# Replacing side chains on a nanobody against a bacterial hydrolase

An isoleucine offers its branched, nonpolar side chain from a loop of the target, an alpha/beta fold hydrolase from Pseudomonadota, at a site otherwise rich in charged residues. The binder is a nanobody of 122 residues, numbered sequentially rather than by an antibody scheme.

Target sequence: MTRLALFDTSARPDTEEAARRRRGLMALTRTGQFRGVTPRLLPSLLHPDAVEGPLGHEVRAMADRVGREAFLRQQLAILQRPDSRPMLPEIRLPTLVAVGERDILTPPELAEEIAAGIPGARLERIAQSGHLPTMEQPAAAAALMRGWLAG

Starting nanobody: QVQLVESGGGSAQPGGSLRLSCAVSGSDFEDYIVGWFRQAPGKQRELVARIRIGYAYPNYADSVKGRFTISRDNGWNTVYLQSNSLKPEDSAVYYCNVFDPPLHGFVGYDYWGQGTQVTVSS

Backbone model:
């Protein structure tokens, strides 16, 4: 492992309140009809210009293909995440931290926190992107990765 | 149970200002995404502005960027939309929305207010 790139993420665990809400949503998912990503969630995932277009439709389709069981496993993994903030100063790998400028789910401050905690980390904001820059701005994300891997 | 009360709507002249308020009650007002949507007659409801509580980077629709400012008052669990340089096309029912996703979630609860009318004369 020679390099690290972190996109649209947080070093923080769930708060107790967030964990309680996640468990509640998981319980509803087990007993109810699994819907994946609803139209109401899309504005939180995607830049506003993409919500009603082909990308918005593809994100909903991807979530449906993932299915109930995989979704529940993902939520359990998130519930079990430790607080990674104390480990950030110990990361010695060259690190890129990137975030969509309009990410409302994991806002740019969380990327700033990670970059400030990792010695020598680079922070990059991706314009015209929400939570999914590799889908919303693929050319920008690819250019960023090419520059990162070359350096 | 989360409850939302919008206020501050009304009539304005072109170029005027209104300050919309959304009071949130019934739960701790932490780590929510709070925002304003609007709907004009015959149109789909559209995002105006939103912010995740505890964070400083609000999102704005392009049509209001530079004219509208979303802010909050932590002491009162209230979110404001300061709407300046109003235009007739800003006329709509404005809805407060609270969205409560987990930090890395794809699913969450949302709550809507009853709406407040904003009318900008032509």
């Amino acid at each position: 492992m020679t390099r690290l790139a972190l996109f649209d993420t947080s070093a923080r665990p769930d708060t107790e309140e967030a964990a309680r809400r996640r468990r509640g949503l998981m319980a509803l998912t087990r007993t109810g009809q699994f819907r994946g990503v609803t139209p109401r969630l899309l504005p939180s995932l995607l830049h506003p210009d993409a919500v009603e277009g082909p990308l918005g439709h593809e994100v909903r389709a991807m979530a449906d293909r993932v299915g109930r069981e995989a979704f529940l496993r993902q939520q359990l993994a998130i519930l079990q995440r430790p607080d990674s903030r104390p480990m950030l100063p110990e990361i010695r790998l060259p690190t890129l931290v990137a975030v969509g400028e309009r990410d409302i789910l994991t806002p740019p401050e969380l990327a700033e926190e990670i970059a400030a905690g990792i010695p020598g980390a680079r922070l990059e904001r991706i314009a015209q992107s929400g939570h999914l820059p590799t889908m919303e701005q693929p050319a920008a994300a690819a250019a960023l990765m090419r520059g990162w891997l070359a350096g | 149970q989360v409850q939302l009360v919008e206020s501050g709507g009304g009539s304005a002249q072109p170029g005027g200002s209104l300050r919309l308020s959304c009071a949130v009650s019934g739960s701790d007002f932490e780590d929510y995404i709070v925002g304003w949507f609007r709907q004009a007659p015959g149109k789909q409801r559209e995002l105006v502005a939103r912010i995740r509580i505890g964070y400083a980077y609000p999102n704005y629709a392009d049509s209001v960027k530079g004219r509208f400012t979303i802010s909050r008052d932590n002491g009162w669990n209230t979110v404001y939309l300061q709407s300046n340089s109003l235009k007739p096309e800003d006329s709509a029912v404005y809805y407060c929305n609270v969205f409560d996703p987990p930090l890395h979630g794809f699913v969450g609860y949302d709550y809507w207010g009853q709406g407040t009318q904003v009318t900008v004369s032509s």

All structures and effects here come from comparing computed models of the interface, and none is measured. Each step alters the best design so far, called the template, and is judged against it. Residues belong to the nanobody unless marked as the target's.

## Step 1: I51F and D110W

I51 in CDR2 grazes target I104, and D110 in CDR3 forms a salt bridge with target R40. What happens when both become aromatic?

Result: The pair is predicted to be severely damaging and is discarded. No reliable binding pose emerges. Tryptophan cannot keep the salt bridge, but the added bulk at 51 may also matter.

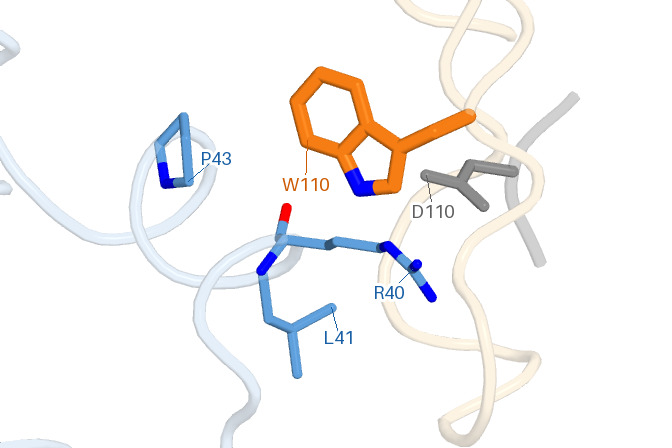
D110W beside target R40, L41 and P43, with the old side chain gray, the new one orange and target residues blue. Only one of the repeated predictions is pictured each time, with dashes for its possible hydrogen bonds; the text follows the consensus of the predictions, so the two can differ.

## Step 2: L103M and F106E

In CDR3, L103 brushes target R22 and L105, while F106 rests on target L41 and L45. How do methionine and glutamate fare here?

Result: Predicted affinity decreases, so the template stands. The model cannot place the variant confidently. A charge among leucines is plausibly costly, though neither replacement is tested alone.

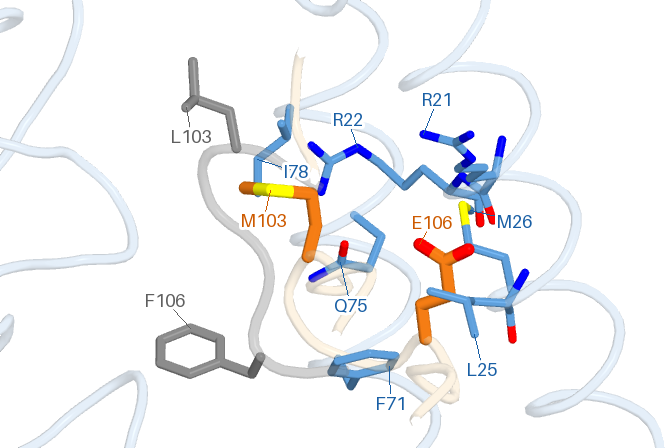
L103M and F106E, overlaid on the template's pose, near target R22, L25 and F71.

## Step 3: L103G

L103 has only marginal contact with target R22 and L105. What does removing its side chain do?

Result: The calculation favors glycine, and this becomes the template. G103 skims target D14, A18, R21 and R22. R52 and N59 gain hydrogen bonds to the backbone of target I104 and R102, respectively, although R52 leaves target P107. A smaller, more flexible residue may let the loops settle better.

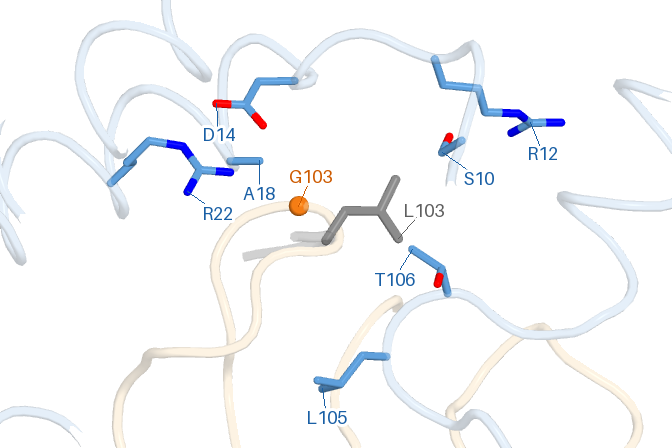
L103G with target D14, A18, R22 and L105.

## Step 4: A56S and F106P

The backbone of A56 in CDR2 hydrogen-bonds to target E109, and F106 now lies against target L45 and L105. What follows from serine and proline?

Result: The pair is predicted to be advantageous and is carried forward. S56 keeps the backbone bond and also offers its hydroxyl to target E109. P106 retains target L45 and may stiffen CDR3. Either could account for the gain.

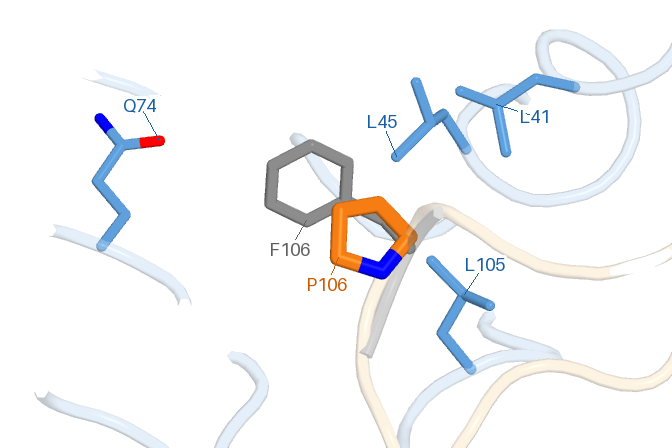
F106P among target L41, L45, Q74 and L105.

## Step 5: Y55I and Y57A

In CDR2, Y55 covers target P107, E109 and L110. Y57 lies on target P108 and E109 and hydrogen-bonds to target E112. Can aliphatic side chains do this work?

Result: Predicted affinity falls sharply, and the tyrosines stay. No dependable pose is found. The rings probably supply broad packing against the prolines, and alanine also lacks the hydroxyl.

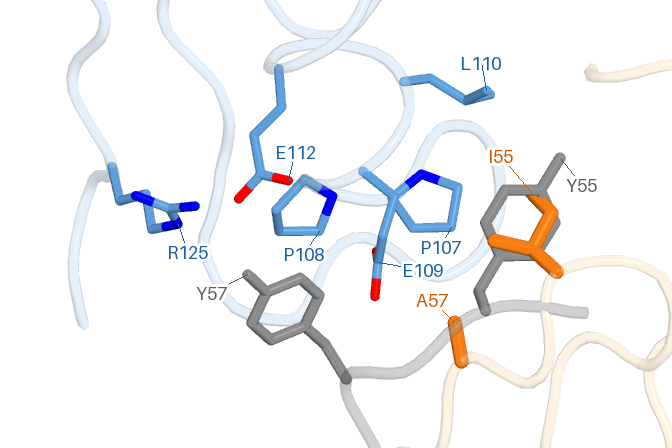
Y55I and Y57A facing target P107, P108, E109 and E112.

## Step 6: I33L and V107F

I33 in CDR1 sits against target I104, and V107 in CDR3 against target L25 and F71. What comes of an isomer at one and a ring at the other?

Result: The variant is disfavored by the calculation and dropped. L33 still meets target I104, while F107 leaves target L25 and touches target G36, V37, L41 and F71. These contacts do not explain the decline.

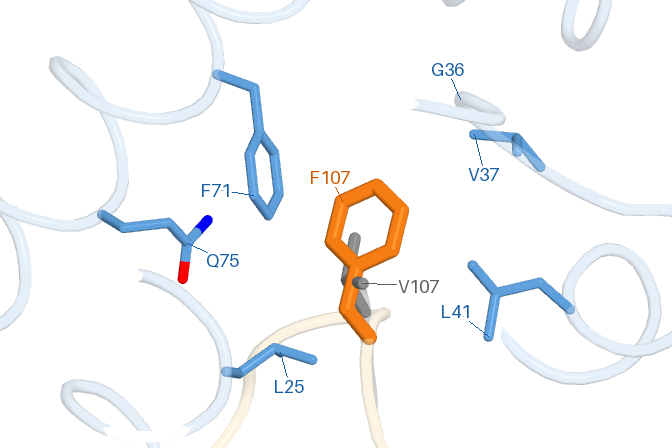
V107F near target L25, V37, L41 and F71.

## Step 7: I33Q

I33 makes a nonpolar contact with target I104. How does glutamine compare?

Result: This single replacement is predicted to be highly damaging, so I33 remains. The pose becomes uncertain. A polar amide probably suits the target's isoleucine poorly, since it gives up water for a neighbor that cannot hydrogen-bond through its side chain.

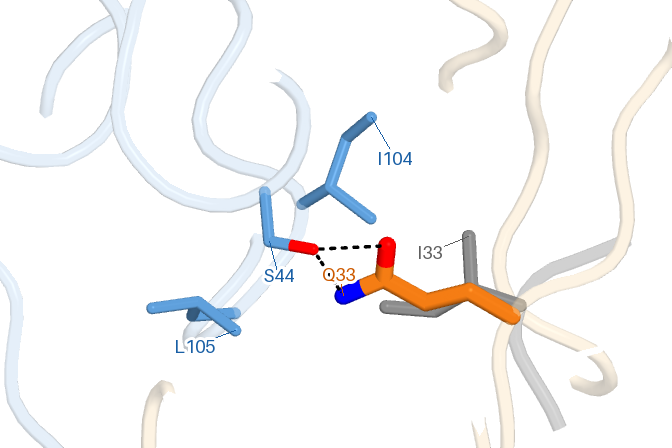
I33Q beside target S44, I104 and L105.

## Step 8: H104Y

H104 in CDR3 hydrogen-bonds to the backbone of target L105 and touches target T106 and L110. What does a larger ring change?

Result: Tyrosine is predicted to be tolerated, with no clear gain, and the template keeps histidine. Y104 loses the hydrogen bond but lies against target S10, L105, T106 and L110. Wider packing may offset the loss.

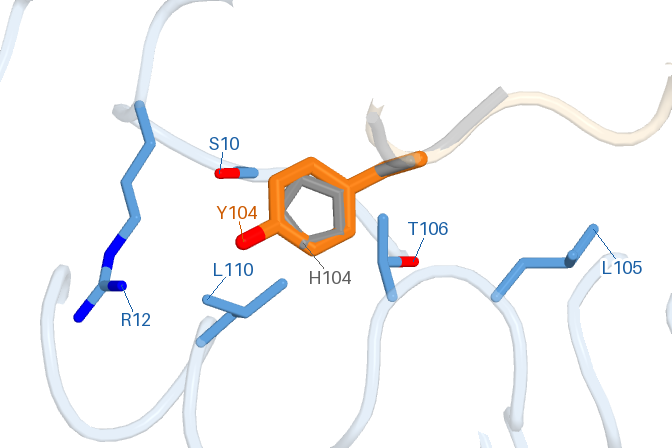
H104Y with target S10, L105, T106 and L110.

## Step 9: P102Y and H104Y

P102 in CDR3 rests on target A18, R21 and R22, with a backbone hydrogen bond to the last. H104 still engages target L105, T106 and L110. What if both become tyrosine?

Result: Predicted affinity increases, and both tyrosines enter the template. The pose shifts. Y102 covers the same helical patch as proline, and Y104 moves to target G24 and L28. In CDR1, E30 and Y32 pick up target R21, while V107 releases target F71. Since H104Y alone is neutral, the gain likely needs Y102, perhaps together with Y104. Flat rings generally pack well along arginines.

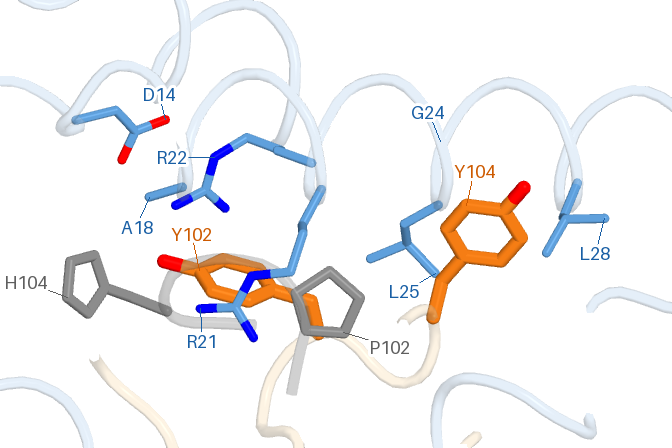
P102Y and H104Y near target A18, R21, R22, G24 and L28, with the earlier binder overlaid on the variant's pose.

## Step 10: D31K and Y32F

In CDR1, D31 now forms a salt bridge with target R21, and Y32 leans on the same arginine. What is the effect of reversing the charge and removing the hydroxyl?

Result: The calculation strongly disfavors the pair, which is set aside. In a shifted pose, K31 turns to target T15, F32 scarcely reaches target R21, and D62 loses its salt bridge to target R102. Repulsion between lysine and arginine is a plausible cause, though not an isolated one.

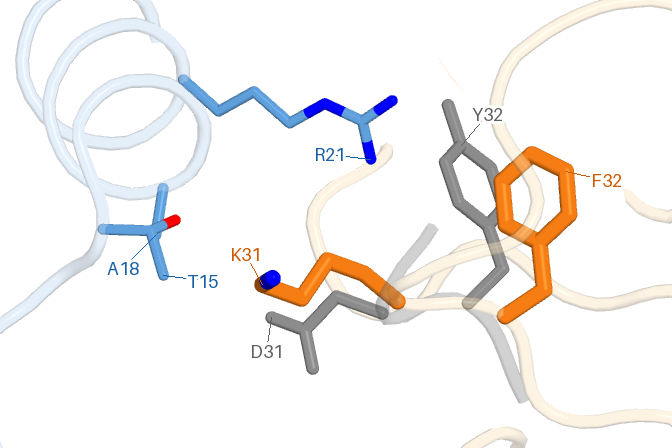
D31K and Y32F with target T15, A18 and R21.

## Step 11: R50L and P101Y

R50 in CDR2 hydrogen-bonds to the backbone of target P43 and lies along target I104. P101 in CDR3 grazes target L41 and L105. How do leucine and tyrosine perform?

Result: A large drop in predicted affinity leaves the template in place. The nanobody docks differently, with L50 on target G24 and L28 and Y101 on target R22 and L25. Leucine cannot make arginine's hydrogen bond, which may anchor the pose, but the new ring could also displace it.

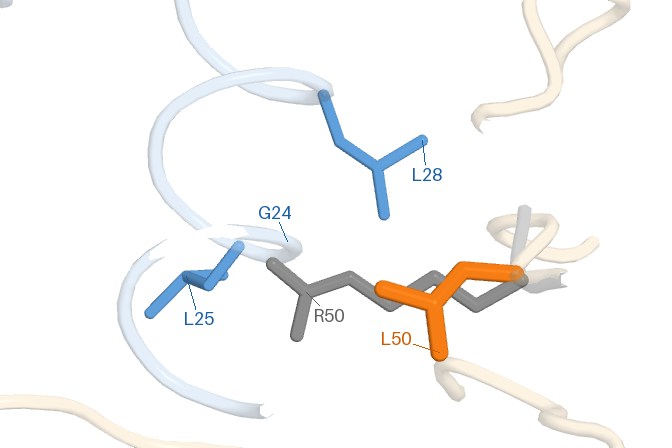
R50L near target G24, L25 and L28, with the earlier binder overlaid on the variant's pose.

## Step 12: R52S and Y57N

R52 in CDR2 lies on target I104 and hydrogen-bonds to the backbone of target L105. Y57 spans target P108, E109 and E112, hydrogen-bonding to the last. Will shorter polar residues serve?

Result: They are predicted to be very damaging and are not kept. S52 and N57 bond to the backbone of target I104 and E101, respectively, and N57 still touches target P108. The new bonds apparently cannot make up for the lost packing and reach.

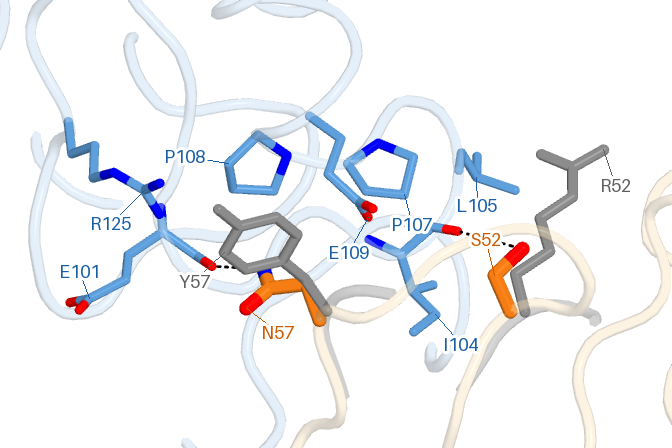
R52S and Y57N along target E101, I104, L105, P108 and E109.

## Step 13: F99L and Y109F

F99 and Y109 in CDR3 both press against target R40. What happens with leucine and phenylalanine?

Result: This combination is predicted to be advantageous and becomes the template. L99 settles on target P43 and S44, and F109 on target P43 and P48. Framework residues F37 and L47 join in, meeting target P48 and H47, respectively. Nonpolar side chains seem to suit these prolines, although the credit cannot be divided.

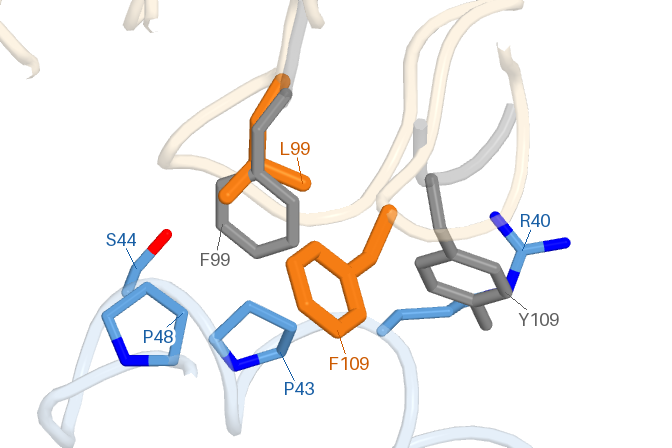
F99L and Y109F near target R40, P43, S44 and P48, with the earlier binder overlaid on the variant's pose.

## Step 14: I33V

I33 still contacts target I104. Does one carbon fewer matter?

Result: Predicted affinity is essentially unchanged, and the template retains isoleucine. V33 keeps the contact, while nearby hydrogen bonds rearrange. Unlike glutamine, valine preserves a branched, nonpolar surface, which probably suffices.

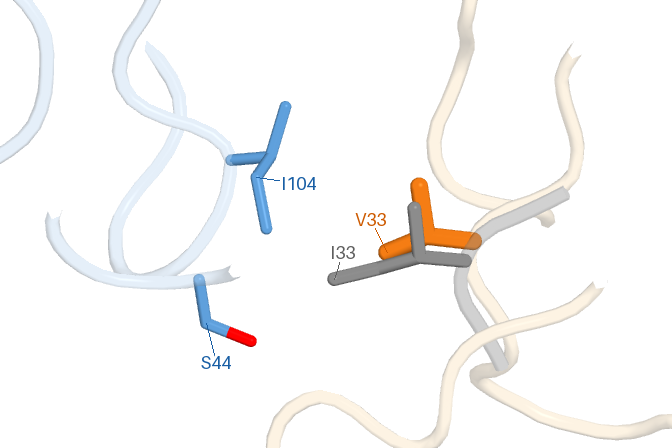
I33V beside target S44 and I104.

## Step 15: D100W

D100 in CDR3 forms a salt bridge with target R21. Can an indole ring take its place?

Result: Tryptophan is heavily disfavored by the calculation, so aspartate stays. W100 does pack against target R21, but the pose shifts and E30, D31 and Y32 all lose that arginine. The salt bridge may position it for CDR1, or the ring may crowd these neighbors out.

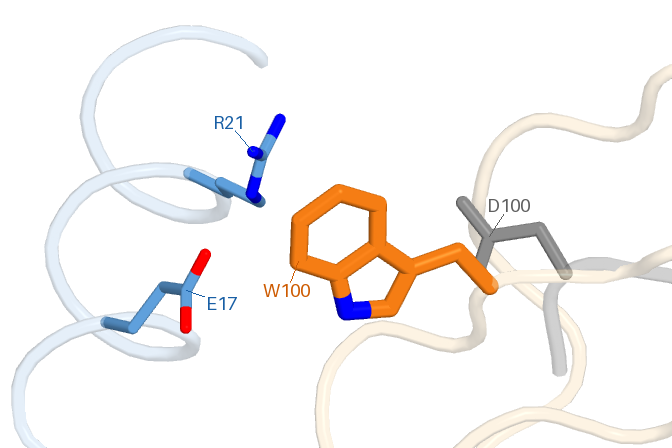
D100W with target E17 and R21.

## Step 16: E30S and Y102G

The backbone of E30 hydrogen-bonds to target R21, and Y102 covers target A18, R21 and R22. What does trimming both do?

Result: Predicted affinity decreases, and neither replacement is adopted. S30 and G102 make no persistent target contact, and D31 and Y32 also let go of target R21. This fits a packing role for Y102, though E30S may contribute.

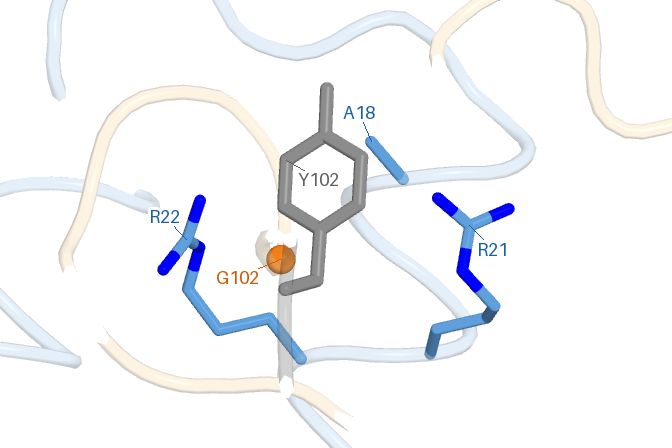
Y102G opposite target A18, R21 and R22.

## Step 17: G103A and F109L

The backbone of G103 now hydrogen-bonds to target R40, and F109 rests on target P43 and P48. How are alanine and leucine received?

Result: The pair is predicted to be severely damaging, and the template holds. The pose shifts, neither new residue keeps a stable contact, and F37 and L47 lose target P48 and H47. Alanine may restrict the loop, or leucine may cover the prolines less well than a ring.

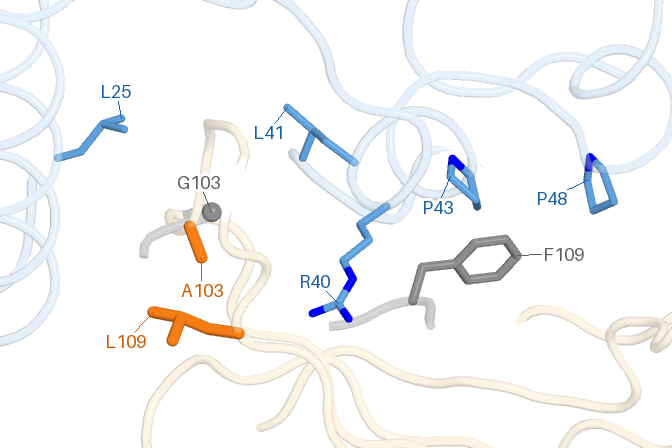
G103A and F109L near target R40, P43 and P48.

## The final design

The best design comes from step 13 and carries A56S, F99L, P102Y, L103G, H104Y, F106P and Y109F. The calculation favors it greatly over the start and models its interface confidently.

Final nanobody: QVQLVESGGGSAQPGGSLRLSCAVSGSDFEDYIVGWFRQAPGKQRELVARIRIGYSYPNYADSVKGRFTISRDNGWNTVYLQSNSLKPEDSAVYYCNVLDPYGYGPVGFDYWGQGTQVTVSS

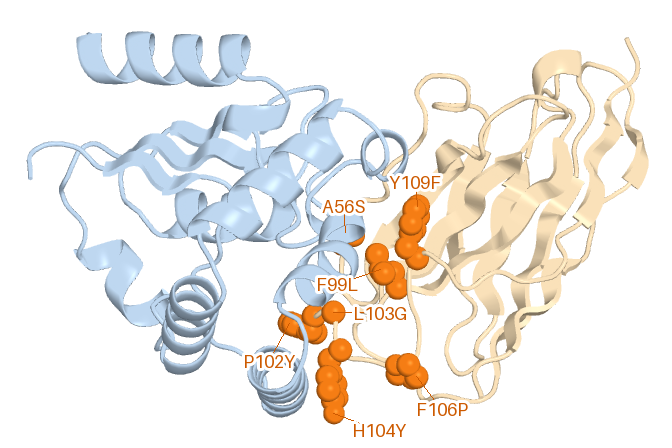
The whole final complex, with the target pale blue, the nanobody pale orange and side chains that differ from the start as orange spheres.

## What this target wants from a binder

Single replacements give the clearest guidance. The predictions favor isoleucine or valine at nanobody position 33 against target I104, aspartate at 100 against target R21, and glycine at 103.

Paired replacements suggest the rest, less certainly. The models favor D31, Y32, Y102 and Y104 around the target helix bearing R21. They favor nonpolar L99 and F109 over the target's P43 to P48 stretch. In CDR2, they prefer the long arginines at 50 and 52, which combine packing on target I104 with bonds to target backbone, and Y55, S56 and Y57, which bring rings and hydroxyls to target P107 through E112.

The predictions argue against a polar amide at 33, positive charge facing target R21, tryptophan in place of the acid at 100, and shortening the CDR2 arginines and tyrosines. Extra packing or new hydrogen bonds do not by themselves ensure higher predicted affinity.